# Substitutions in a minibinder against an Acacia O-methyltransferase dimerisation domain

The target is a plant O-methyltransferase dimerisation domain-containing protein from Acacia crassicarpa; the sequence used may be just one domain.

Target sequence: MQKNHEYDVSLHALLLAAAQPYPAILNAAIELNLFKIIGEGSPKGMSPSEIASKLPNPHDSTARRLDRLLFLLASHSVLTCSSSNKVDGDGRTERLYALSPAGKYMFPNEVGASYASISTLYNHPAYMKALGNIKQVILDEEEDLFKKVHGMSIFEYMKRDPTL

The starting design is a helical minibinder of 79 residues.

Starting sequence: MSDELRKEHLDALAKVIFLSDDPDNDKLVAVINSLKWGLTGFDDDDAYDKFDDAVDELKEAAAEAKANGETEEEFMARR

The two are predicted to dock like this:
Amino acid sequence: MQKNHEYDVSLHALLLAAAQPYPAILNAAIELNLFKIIGEGSPKGMSPSEIASKLPNPHDSTARRLDRLLFLLASHSVLTCSSSNKVDGDGRTERLYALSPAGKYMFPNEVGASYASISTLYNHPAYMKALGNIKQVILDEEEDLFKKVHGMSIFEYMKRDPTL
Amino acid sequence: MSDELRKEHLDALAKVIFLSDDPDNDKLVAVINSLKWGLTGFDDDDAYDKFDDAVDELKEAAAEAKANGETEEEFMARR
């Protein structure tokens, strides 16, 4: 009882400090089209092996590495996770992944809007480079951090680099 | 590979593990998985396994300390 407050505060602080892998892992899942693959699968969910079979050129570790990625996503509620009756190649109970309501927003579908482009923008190398200097927004008198780092505004950069 | 895990990072995790009443809490699992990705270099399967072992050791140590009536302060001080 008494330590639930300290637990919540400490856990929240650690989650914030350790957060950086999640945006990158979310964007990788978007780029691999995992949300669409899972959404078109069984309502009971898909195993990492089933998902791996939908990717180009899977290797011996693809399913295991997918499970690690998918489990992180499920812990952030963009997927749901359940147990199957099968065991994986390591003897552990196999996890099944299905879309959560939030996960439906990570690819174009019948709900309409997709937030994938926000993730792609924030994970673009040019954007990440500017973010790596964000304390200079406070320290420097000059305006436009993106321009300071890249020599042009984000608007001008986007005209020249269609991958943004 | 376990030699590359820094004490300060493991101590941060040890604190939240000791305070936890539920090792399967979604936020705790998320934090553990984020640290695993961030501290092990993403694609090193051996480092992942060693991180999982370190987490299991922390959970066992925390459970033993709580069973012995230790406070968080006592648990953290002897780490």
């Amino acid at each position: 009882m008494q330590k639930n407050h300290e637990y919540d505060v400490s856990l929240h602080a650690l989650l914030l400090a350790a957060a950086q892998p999640y945006p990158a892992i979310l964007n990788a899942a978007i780029e691999l089209n995992l949300f669409k693959i899972i959404g078109e699968g069984s309502p009971k969910g898909m195993s990492p092996s089933e998902i791996a079979s939908k990717l180009p050129n899977p290797h011996d570790s693809t399913a295991r590495r997918l499970d690690r990625l998918l489990f992180l996503l499920a812990s952030h509620s963009v997927l749901t996770c359940s147990s199957s009756n099968k065991v994986d190649g390591d003897g552990r109970t196999e996890r099944l992944y299905a879309l959560s309501p939030a996960g439906k927003y990570m690819f174009p579908n019948e709900v309409g809007a997709s937030y994938a482009s926000i993730s792609t923008l924030y994970n673009h190398p040019a954007y990440m480079k500017a973010l790596g200097n964000i304390k200079q927004v406070i320290l420097d008198e000059e305006e436009d951090l993106f321009k300071k780092v890249h020599g042009m505004s984000i608007f001008e950069y986007m005209k020249r680099d269609p991958t943004l | 590979m376990s030699d590359e895990l820094r004490k300060e990072h493991l101590d941060a995790l040890a604190k939240v593990i000791f305070l936890s009443d539920d090792p399967d809490n979604d936020k705790l699992v998320a934090v553990i998985n984020s640290l695993k990705w961030g501290l092990t270099g993403f694609d090193d399967d051996d480092a992942y396994d060693k991180f999982d072992d370190a987490v299991d050791e922390l959970k066992e140590a925390a459970a033993e300390a709580k069973a012995n009536g230790e406070t968080e302060e006592e648990f953290m001080a002897r780490r």

The site is helical. Target residues L11, L14, L15, A18, P21, I25, F71 and L72 form a nonpolar surface, flanked by E6 and Y7 near the N-terminus and by a basic cluster of R64, R65 and R68. All structures and outcomes here are computed predictions, untested by experiment.

Substitutions always refer to the binder. Each trial is made on the current lead, initially the starting design, and compared with it.

## Trial 1: V31A

V31A scores level with the starting design and is not kept. In helix 2, valine touches target L11, L14 and L15; alanine retains the latter pair, apparently enough here. Binder D45 also loses its salt bridge to target R65.

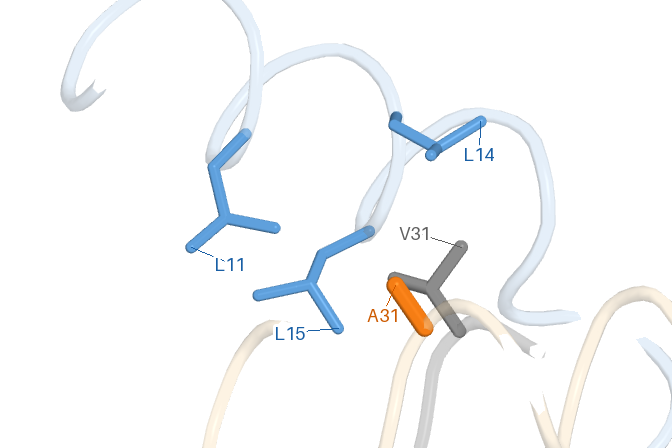
V31A beside target L11, L14 and L15, with the old side chain gray, the new one orange and target residues blue. In every panel, a dashed line is a polar contact in that particular model; the text follows the consensus of the predictions, so the two can differ.

## Trial 2: A30M

A30M leaves predicted stability essentially unchanged and is set aside. Alanine, also in helix 2, meets target H76, while the longer methionine reaches L15 and S75 too. The bridge from binder D45 to target R65 again disappears.

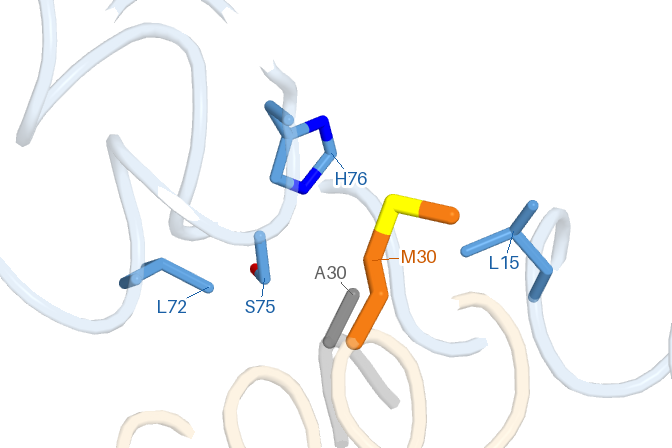
A30M with target L15, L72, S75 and H76.

## Trial 3: D45F

With D45F the design scores about the same, so aspartate stays. This helix 3 residue forms salt bridges with target R64, R65 and R68. Phenylalanine lies against those arginines and S61, so surface contact may compensate for the lost charge pairing.

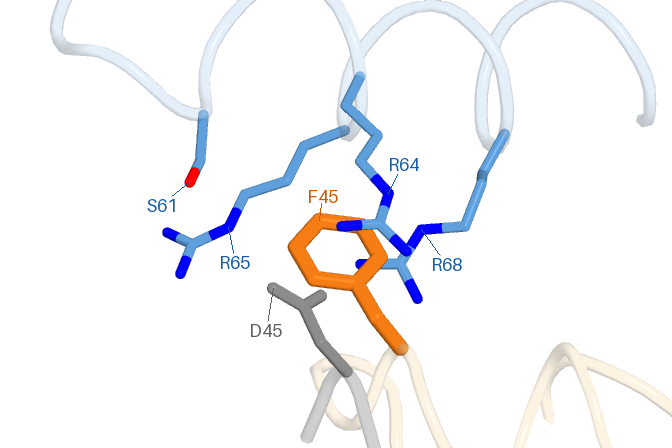
D45F with target S61, R64, R65 and R68.

## Trial 4: A30F/D45S

A30F/D45S makes no appreciable difference and is dropped. Phenylalanine extends beyond target H76 to L15, Y22, L72 and S75, while serine gives up the salt bridges and only grazes R68. Binder D44 picks up target R65, but binder N33 and S34 lose target L72 and A18, respectively. Gains and losses may cancel.

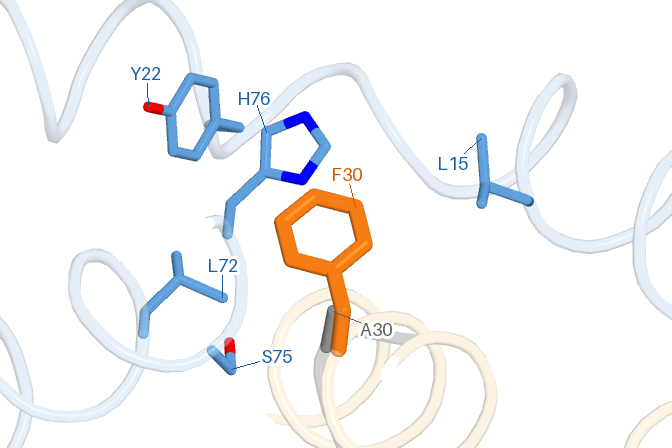
A30F with target L15, Y22, L72, S75 and H76.

## Trial 5: K15E/L35F

K15E/L35F scores below the current lead and is discarded. Originally, K15 in helix 1 pairs with target E6, and L35 in helix 2 rests against target A18. The variant cannot be placed reliably on the target. Charge repulsion or crowding by the ring could be responsible, but neither substitution is tested alone.

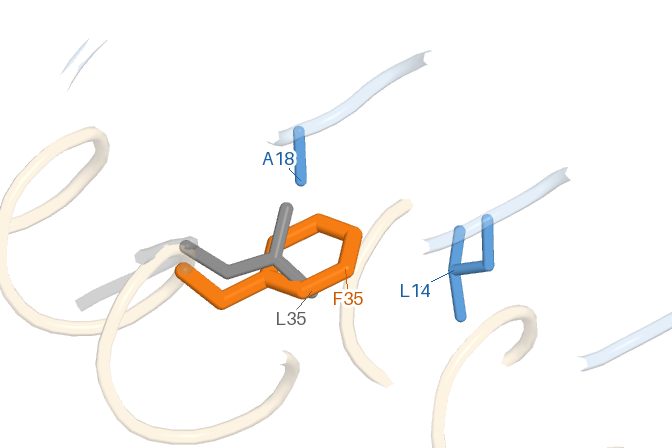
L35F with target L14 and A18.

## Trial 6: L13I/Y48F

L13I/Y48F is predicted to be roughly neutral and is not retained. Leucine in helix 1 only brushes target L14, and isoleucine makes no consistent contact. In helix 3, phenylalanine leans on target R68 as tyrosine does, suggesting that the hydroxyl is dispensable.

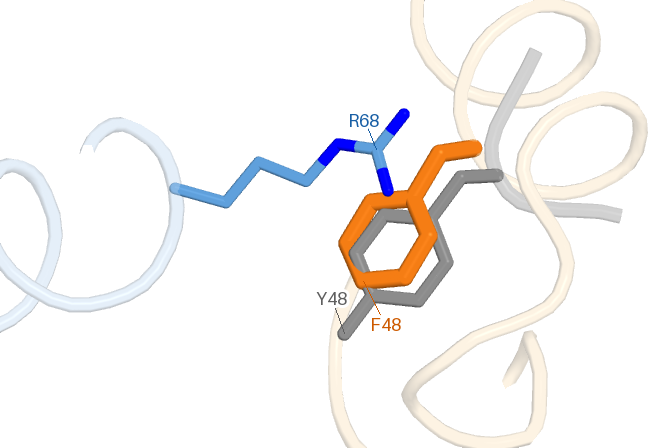
Y48F with target R68.

## Trial 7: N33E/Y48W

N33E/Y48W is predicted to stabilize the complex and becomes the current lead. In helix 2, glutamate keeps asparagine's contact with target L72 and adds F71. Tryptophan stays against target R68, where a broader ring could suit the flat, cationic guanidinium group. Binder D45 loses its bridge to target R65. The gain cannot be assigned to either substitution alone.

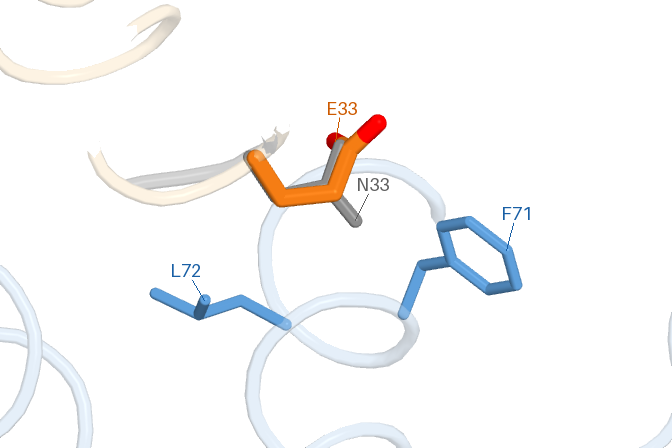
N33E with target F71 and L72.

## Trial 8: A30E

A30E scores below the current lead, so alanine remains. In this design alanine touches target S75 and H76; glutamate contacts L15 and H76, hydrogen-bonding to the histidine. Since methionine and phenylalanine were accommodated earlier, the likelier problem is the cost of placing a charge beside leucine.

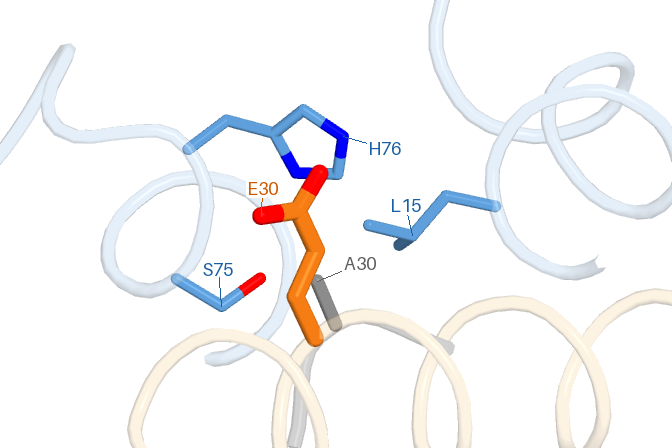
A30E with target L15, S75 and H76.

## Trial 9: D21V

D21V is predicted to destabilize the complex and is rejected. Both side chains make only glancing contact with target N4, so the contacts do not explain the result. Aspartate may better suit the shape of the binder loop here.

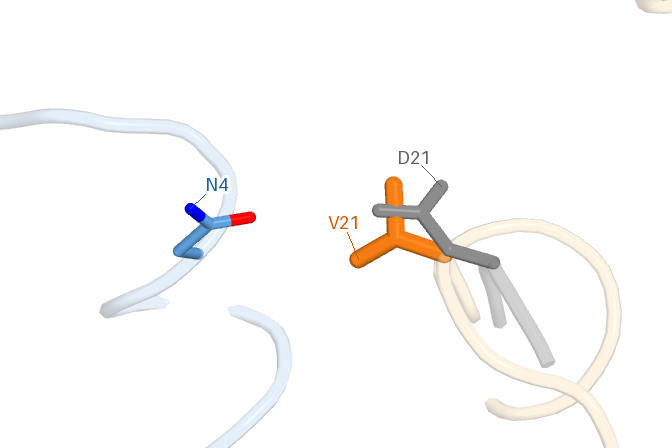
D21V with target N4.

## Trial 10: W37A

Substituting W37A puts the design below the current lead, and tryptophan stays. From helix 2, its ring lies against target P21, I25, R68 and L69, whereas alanine scarcely reaches P21, I25 and L72. Binder F42 gains contacts with target I25 and R68, but apparently cannot replace the buried indole.

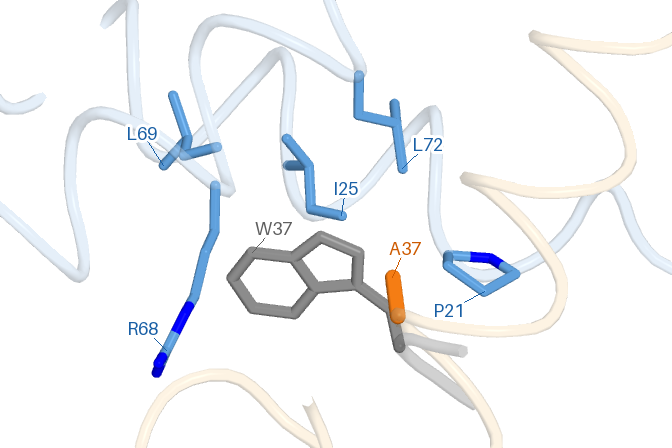
W37A with target P21, I25, R68, L69 and L72.

## Trial 11: N25D

N25D scores above the current lead and is carried forward. In the loop before helix 2, asparagine merely skims target Y7 and L11. Aspartate forms a salt bridge with target K3 and a hydrogen bond with Y7, plausibly because a carboxylate complements both partners. Binder E33 loses touch with target L72.

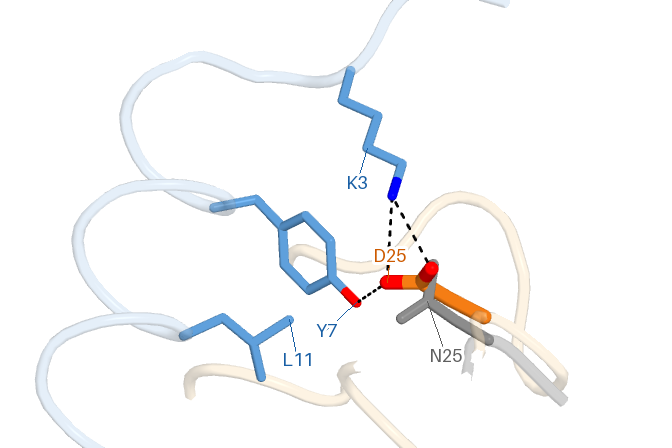
N25D with target K3, Y7 and L11.

## Trial 12: S34L

S34L is predicted to stabilize the complex by a large margin, making this the current lead. Serine in helix 2 touches only target A18; leucine also reaches A19, P21, Y22 and H76, probably filling a largely nonpolar hollow. Elsewhere, binder K27 gains a hydrogen bond to target H12, and binder L28 meets target L11.

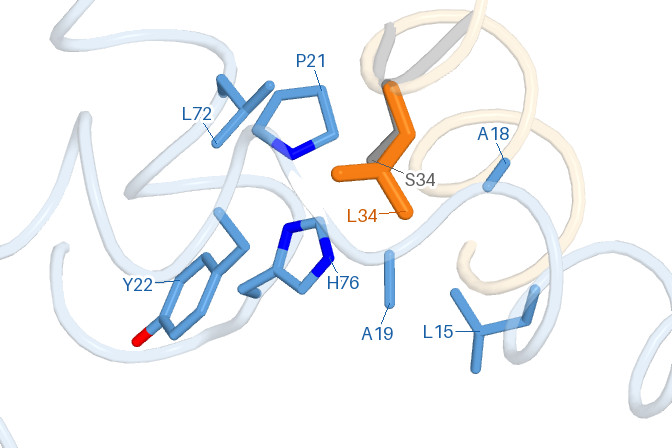
S34L with target L15, A18, A19, P21, Y22, L72 and H76.

## Trial 13: D43W

D43W scores below the current lead and is abandoned. The loop aspartate now has just a fleeting contact with target R65, and tryptophan does little more with R65 and R68. Farther away, binder V16 loses target L14, and binder K27 loses target L11 and its hydrogen bond to H12, which may reflect a shifted fit.

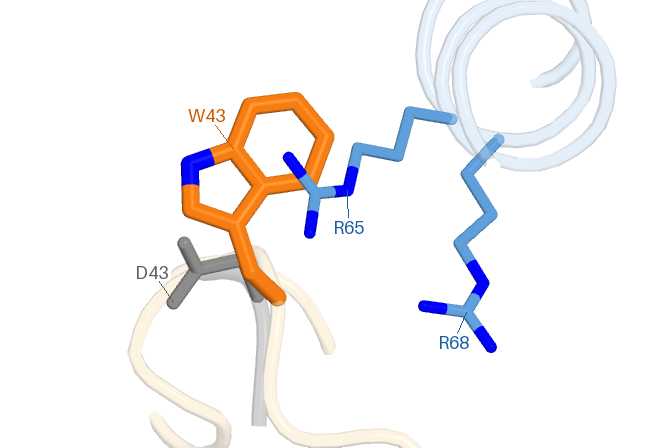
D43W with target R65 and R68.

## Trial 14: L19Q

The predicted effect of L19Q is destabilizing, so leucine is kept. It sits in helix 1 against target E6 and Y7, while glutamine retains only Y7. Binder V16 also loses target L14, and binder K27 loses target H12. A polar side chain probably seats this helix less well.

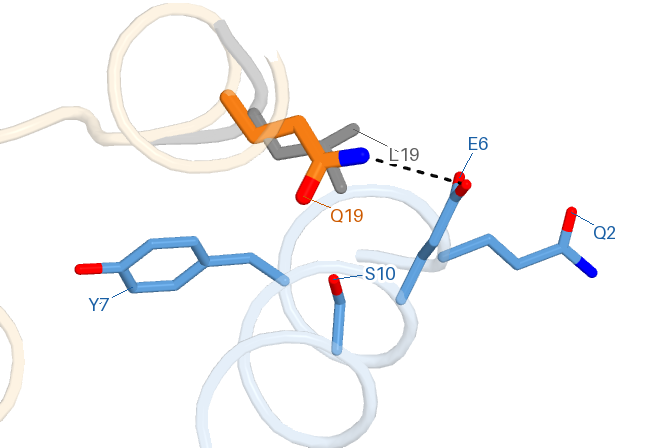
L19Q with target Q2, E6, Y7 and S10.

## Trial 15: S20A/L34Q

S20A/L34Q falls below the current lead and is not adopted. Alanine preserves the loop serine's contact with target Y7. Glutamine hydrogen-bonds to target H76 and the A18 backbone but loses leucine's contacts with P21 and Y22, and binder K27 loses target L11 and H12. Poorer filling of the hollow is plausible, though S20A may contribute.

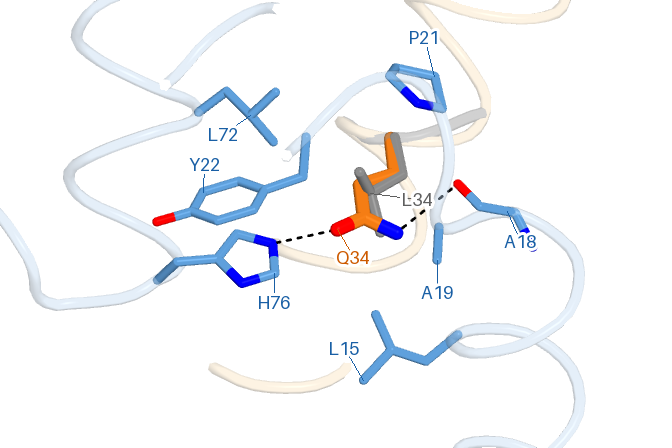
L34Q with target L15, A18, A19, P21, Y22, L72 and H76.

## The final design

The best design comes from trial 12 and carries N25D/N33E/S34L/Y48W. It scores far above the start, with a confidently modelled interface.

Final sequence: MSDELRKEHLDALAKVIFLSDDPDDDKLVAVIELLKWGLTGFDDDDAWDKFDDAVDELKEAAAEAKANGETEEEFMARR

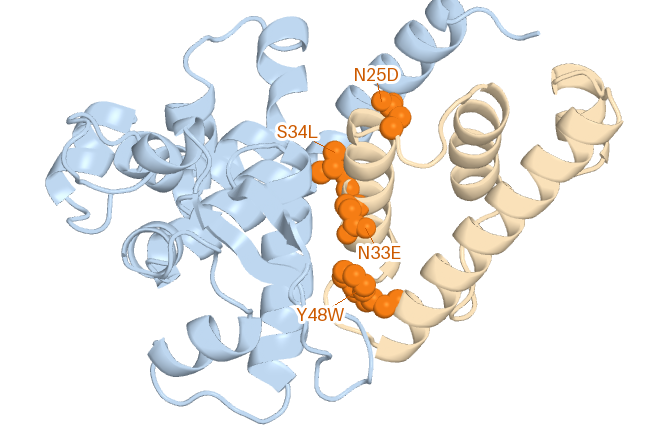
The final complex, with the target pale blue, the binder pale orange and the substituted side chains as orange spheres.

## What this target wants from a binder

The predictions favor a hydrophobic core on binder helix 2: leucine at 34 against target A18, A19, P21, Y22 and H76, and tryptophan at 37 against target P21, I25, R68 and L69. Binder V16, V31 and L35 cover target L14 and its neighbors, although position 31 tolerates alanine.

Around that core, they favor leucine at binder position 19 and aspartate at 25, both beside target Y7; the bridge from D25 to target K3 is absent from the final model. Binder E33 and W48 are favored as a pair, facing target F71/L72 and R68, respectively. Binder position 45 accepts an acid or an aromatic ring beside the arginines.

The predictions argue against glutamate at binder position 30, glutamine at 19, alanine at 37, replacing D21 or D43 with the hydrophobic residues tried, and the pairs K15E/L35F and S20A/L34Q. Extra contacts alone are not enough: added bulk brings a large predicted gain at position 34, but none at position 30.